User: The target is bacterial guanylate kinase, or possibly one domain of it: MRRKLFVLSGPSGVGKTTIVRAVLREVPNLEFSVSCTTRPPRAGEREGVDYHFISAARFAELVQAGAFLEHAWVYGHRYGTLRAEVERSLARGKSVLLDIDTQGARAIYLKLKRGRLDLPAKFIFILPPSREELRRRLAGRGSESAEELERRLEETWDQIAAGLWFDYLVVNRDLGEAISWVARLIRMESG
The starting design is a 64-residue minibinder: MTREEKLRSVYKQIIDRWENGASVISLSNVGNFVPVSPFLYGFTEDMTDEEVDKLFEKVNKELQ

The predicted pose of the binder on its target:
Amino acid sequence: MRRKLFVLSGPSGVGKTTIVRAVLREVPNLEFSVSCTTRPPRAGEREGVDYHFISAARFAELVQAGAFLEHAWVYGHRYGTLRAEVERSLARGKSVLLDIDTQGARAIYLKLKRGRLDLPAKFIFILPPSREELRRRLAGRGSESAEELERRLEETWDQIAAGLWFDYLVVNRDLGEAISWVARLIRMESG
Amino acid sequence: MTREEKLRSVYKQIIDRWENGASVISLSNVGNFVPVSPFLYGFTEDMTDEEVDKLFEKVNKELQ
Repeated sequence: MRRKLFVLSGPSGVGKTTIVRAVLREVPNLEFSVSCTTRPPRAGEREGVDYHFISAARFAELVQAGAFLEHAWVYGHRYGTLRAEVERSLARGKSVLLDIDTQGARAIYLKLKRGRLDLPAKFIFILPPSREELRRRLAGRGSESAEELERRLEETWDQIAAGLWFDYLVVNRDLGEAISWVARLIRMESG
Repeated sequence: MTREEKLRSVYKQIIDRWENGASVISLSNVGNFVPVSPFLYGFTEDMTDEEVDKLFEKVNKELQ
């Protein structure tokens, strides 16, 4: 049996949140890493469950103390993964699931590659069904100029290409099948 | 094949599998800790030639 950090990422709208929730219910000995954020809670979000909602000043203190495994700015707010929480879960014999963007995932990967982090980790990226399907979804917005659509497609290709370095690429064509694959991969790697 | 040709081949094969109906593409056993870089640009510059060769061999073995 080997406990691991599982880093899950994927482009917006790929169904990642639903997959995360289902996998946490199905896979034993798997804990979710609750991120810190500086944004205010939205309706229905709970402290210590969805996020640790902290002030910008507190976040900055944690950065200075080296407390984060990764942290990033996302749309004017900060998000971060507490290193100690991940390490504590692993020490208790639990694997950890992170749901973060590709930039946070890259930060963790680089630390592992450079020997600045010594944790067993696997990286899982959720892909949309195809590039054509993604283009169809974006084109269906209807209000964009051809130039705006092409720019958004280029940005989206960059995000998808960012996922092609992950250990596993799981394609969400059928949500139930995607959930099953992610759960199976986590069980296999925890072995 | 050159280093660049090997990396371009790997990238193309991964995209082809994705768009030809693969549900999962596994890169986890491609030698010593060498996941395919997102844009290949930043991470592939950090890869040794041996790591590139192992990635290329693994991808070809799984496809062909």
Where does it sit?

Advisor: Binder W18, in the first helix, nestles against target L127 through R131, I160 and V171. Binder residues 23 to 28 form backbone hydrogen bonds with target V171, L169 and D167, and the second helix lies by target Y109 and W165. All structures and effects on binding here are computed, not measured.

User: What does S to D at position 23 do? This loop serine hydrogen-bonds to target E177 and the V171 backbone, and touches W181.

Advisor: The replacement is predicted to be neutral and is not kept. Aspartate retains the backbone bond and forms a salt bridge with target R173, but sits near negatively charged E177, so attraction and repulsion may cancel.

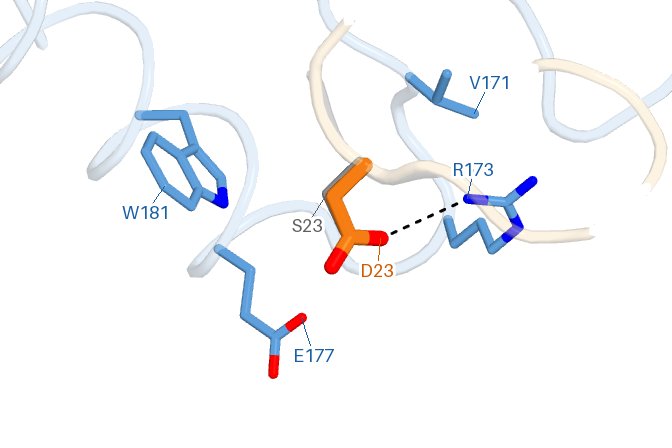
S to D at position 23, old side chain gray and new orange, with target V171, R173, E177 and W181 in blue. Dashes in these pictures mark polar contacts in a single prediction; some don't hold up in repeat predictions, and the text doesn't count them.

User: And P to W at position 38, in the second helix? The proline has no steady target contact.

Advisor: The prediction is neutral, so proline stays. Tryptophan finds no lasting partner either, which may explain why its bulk adds nothing.

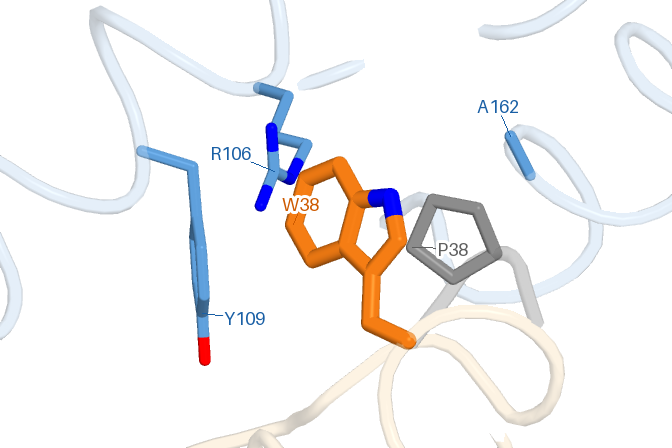
P to W at position 38 near target R106, Y109 and A162, with the old binder overlaid on the new pose.

User: Binder Y11, in the first helix, rests on target A161 and L164. What about Y to W at position 11?

Advisor: This too is predicted to be neutral and is set aside. The mutant's placement is uncertain, so its contacts cannot be read.

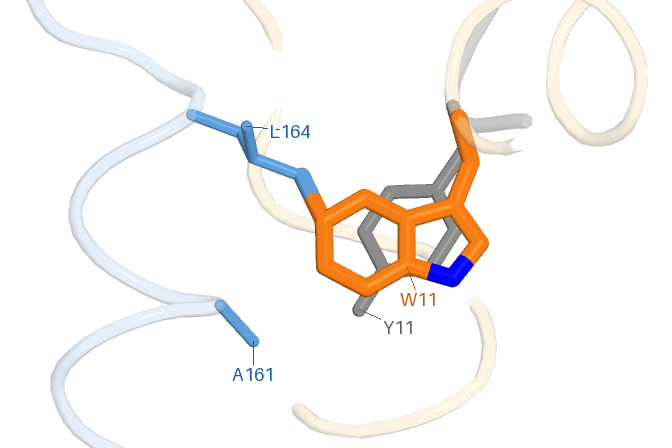
Y to W at position 11, with target A161 and L164.

User: What about T to K at position 44, a loop residue with no steady hold on the target?

Advisor: It is predicted to be beneficial, making this the best design so far. Lysine has no stable contact here either, so the contacts leave the gain unexplained.

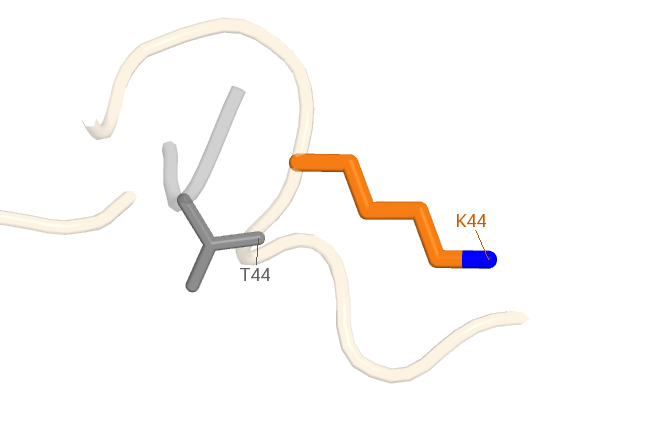
T to K at position 44, with no target residue close enough to draw.

User: Loop residue S26 leans on target Y168. How does S to N at position 26 fare?

Advisor: The predicted effect is beneficial, and asparagine is carried forward with K44. It leans on the same tyrosine, while binder Y11 loses target A161. Neither observation accounts for the improvement.

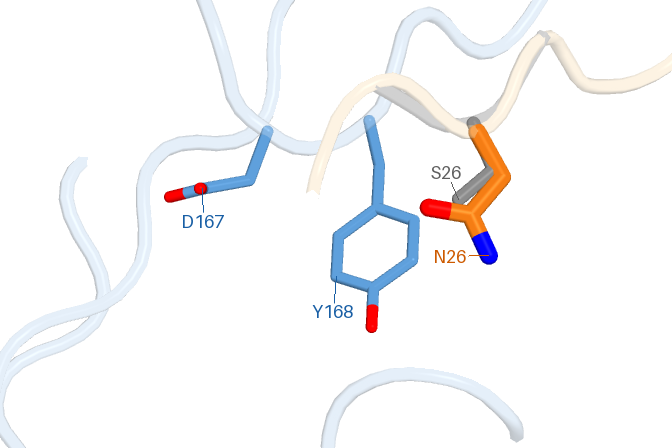
S to N at position 26, with target D167 and Y168.

User: Suppose S to D at position 23 comes with L to P at position 27. Binder S23 now touches target W181 and bonds to the V171 backbone; L27 touches L169 and bonds to the D167 backbone.

Advisor: The pair is predicted to be strongly beneficial, and both join the best design so far. D23 keeps those contacts and bridges to target R173, though still near E177. P27 stays against L169, but proline has no amide hydrogen, and binder positions 27 and 28 both lose their backbone bonds to D167.

The binder also shifts, bringing its P38 against target R106 and Y109, and its L40 onto W165. A stiffer loop may favor this seating, but proline is not tried alone, so neither replacement can take the credit.

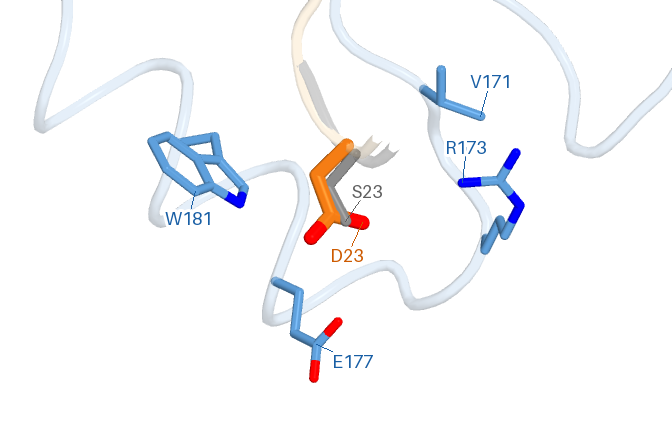
S to D at position 23 in the double mutant, with target V171, R173, E177 and W181.

User: Binder L63, in the third helix, lies against target K113. What follows from L to M at position 63?

Advisor: The mutant is predicted to be strongly deleterious and is dropped. No reliable pose emerges. Flexible methionine may fit less snugly than branched leucine, but that is conjecture.

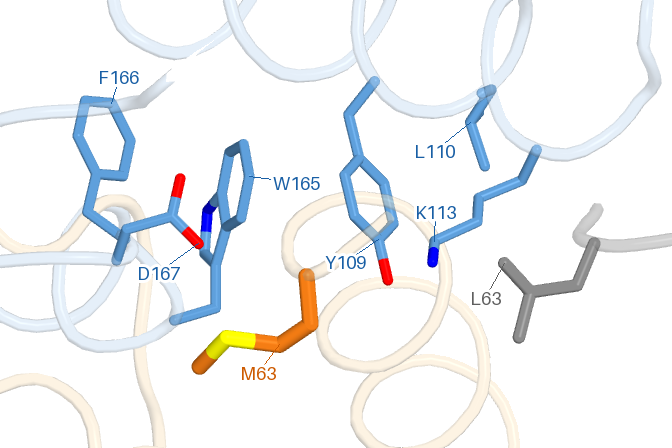
L to M at position 63, overlaid on the earlier pose near target Y109, L110 and K113.

User: How about D to E at position 16 with V to M at position 52? They lie in the first and third helices, and neither steadily touches the target.

Advisor: Together they are predicted to be strongly deleterious, so neither is kept. The pose becomes uncertain. The binder's own fold might be disturbed, but the contacts offer no explanation and the two effects cannot be separated.

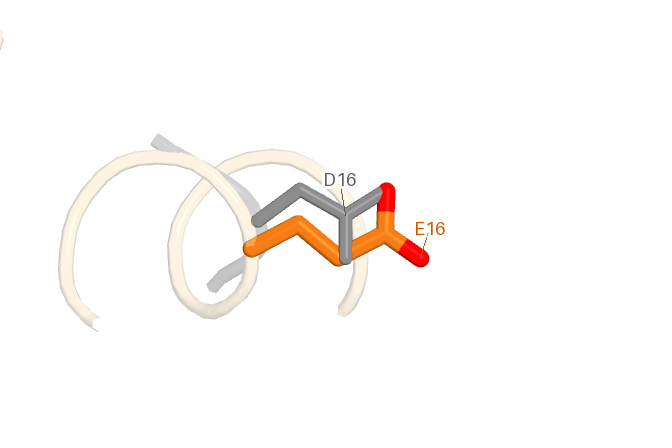
D to E at position 16 in the double mutant, with no target residue near enough to show.

User: Binder S37, in the second helix, only grazes target W165. What about S to R at position 37?

Advisor: Arginine is predicted to be beneficial and enters the best design so far. It lies against target Y109 and W165, hydrogen-bonds to the W165 backbone and forms a salt bridge with D167. Binder Y41 also gains target T102. A long chain with a positive tip probably suits these aromatic rings and the neighboring acid.

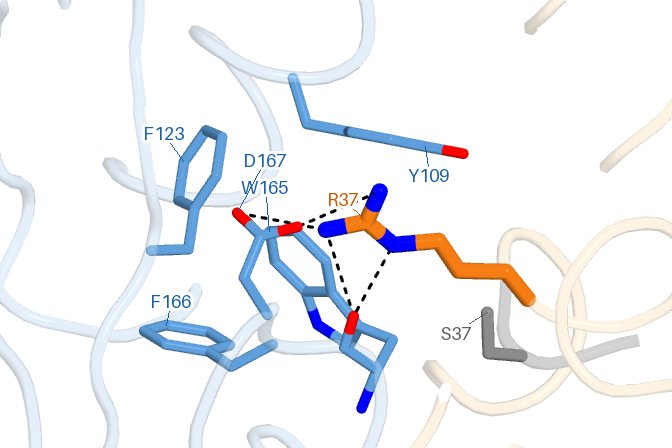
S to R at position 37, with target Y109, F123, W165, F166 and D167.

User: And V to L at position 24, where the loop valine sits on target W181?

Advisor: The prediction is strongly deleterious, and valine remains. Leucine reaches target Y168 and L185 as well as W181, but the binder moves: I15 loses target W157, F33 loses W165, and R37 loses its bond to the W165 backbone. The longer side chain seems to gain local contact at the expense of the overall fit.

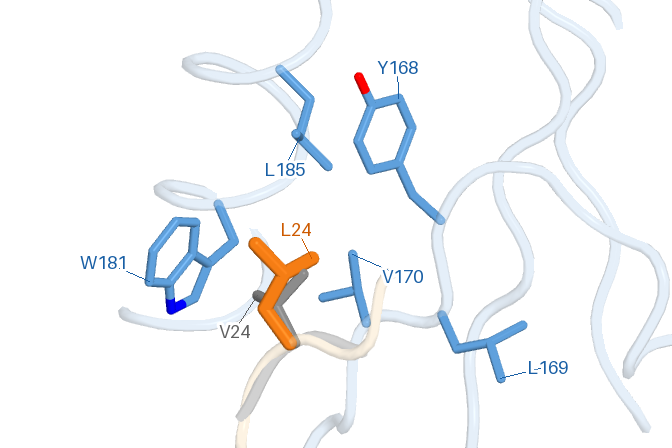
V to L at position 24, with target Y168, L169, V170, W181 and L185.

User: Binder P38 now touches target Y109, and its backbone hydrogen-bonds to R106. What does P to Q at position 38 do?

Advisor: It is predicted to be strongly deleterious and is discarded. Glutamine holds no steady contact. Binder V36 and Y41 find new partners, but F33 loses target W165, R37 loses its bond to that residue's backbone, and Y41 leaves T102. Proline may help position this helix.

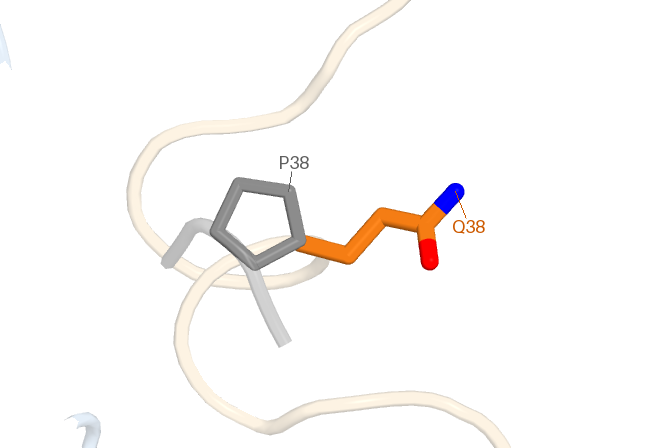
P to Q at position 38, with the old binder overlaid on the new pose and no target residue close enough to draw.

User: What about P to L at position 38, at that same contact with target R106 and Y109?

Advisor: Leucine is also predicted to be strongly deleterious, leaves no trustworthy pose and is dropped. With polar and hydrophobic replacements both faring poorly, proline's compact ring probably matters. Tryptophan's neutral result comes from the earlier pose, where this position has no steady contact to lose.

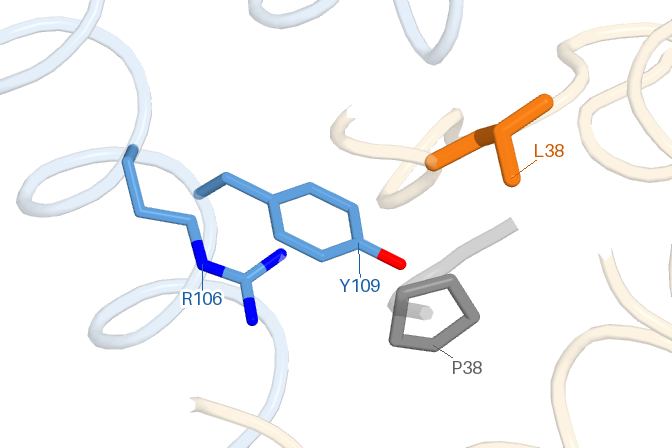
P to L at position 38, overlaid on the earlier pose beside target R106 and Y109.

User: Consider F to E at position 33 with R to Y at position 37. Both second-helix residues touch target W165, and R37 also engages Y109 and D167.

Advisor: This mutant is predicted to be strongly deleterious and is not kept. It cannot be placed reliably. Glutamate puts charge where an aromatic ring sat, and tyrosine cannot form the salt bridge; either or both could be responsible.

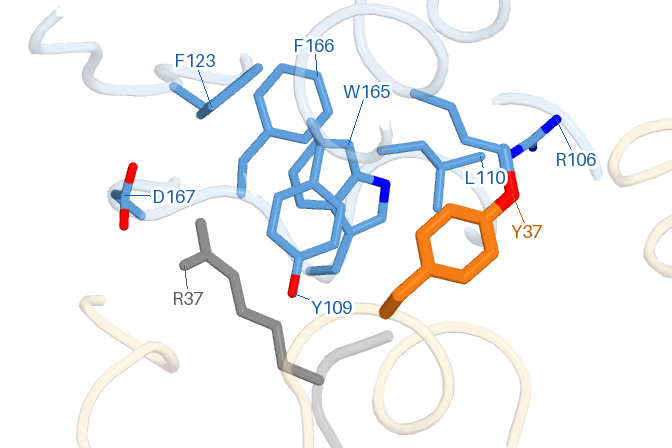
R to Y at position 37 in the double mutant, with target residues including Y109, W165 and D167.

User: What of F to L at position 33 alone, where phenylalanine meets target W165?

Advisor: The predicted effect is deleterious, though less severe, so phenylalanine stays. Leucine makes no steady target contact, suggesting that it lacks the ring's reach and flat face.

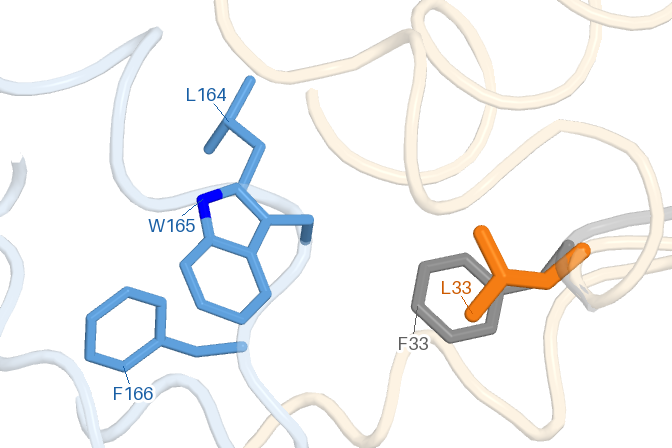
F to L at position 33, with target L164, W165 and F166.

User: Binder I15, in the first helix, rests against target W157 and L164. What happens with I to D at position 15?

Advisor: Aspartate is predicted to be strongly deleterious and is rejected. No dependable pose results, plausibly because burying a charge against this hydrophobic patch is costly.

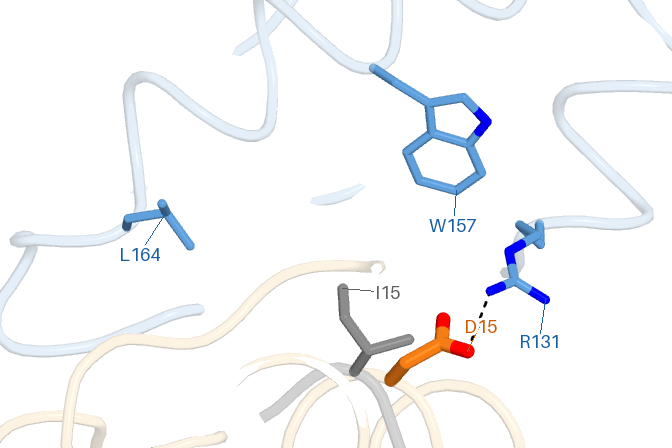
I to D at position 15, with target R131, W157 and L164.

User: Which design is best overall?

Advisor: The one carrying D23, N26, P27, R37 and K44: MTREEKLRSVYKQIIDRWENGADVINPSNVGNFVPVRPFLYGFKEDMTDEEVDKLFEKVNKELQ
It is predicted to bind far better than the start, with a confidently modelled interface in which binder K44 now forms a salt bridge with target D158.

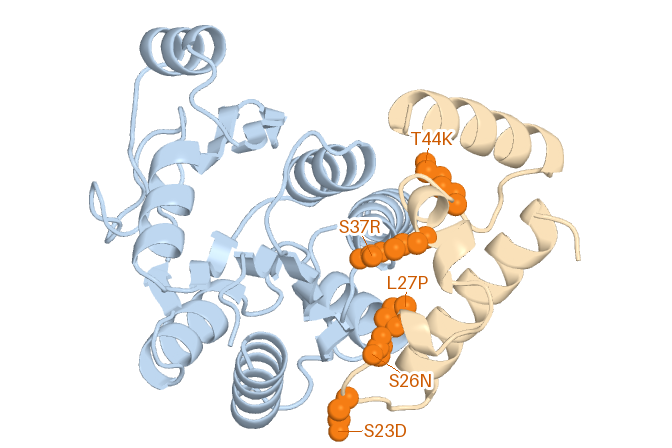
The final complex, target pale blue and binder pale orange, with side chains that differ from the start as orange spheres.

User: What does this target want from a binder?

Advisor: The predictions favor hydrophobic I15 against target W157 and L164, alongside binder W18, which is extensively packed but never varied. In the loop, they favor backbone pairing with target L169 and V171, a compact valine at 24, asparagine at 26, and D23 together with P27. Around target Y109 and W165, they favor aromatic F33, proline at 38 and an arginine at 37 that reaches target D167. Binder K44 and L63 are also preferred.

They argue against negative charge at 15, leucine at 24 or 33, and replacing P38 once it meets the target. Even conservative replacements, or those away from the interface, can be costly in these models.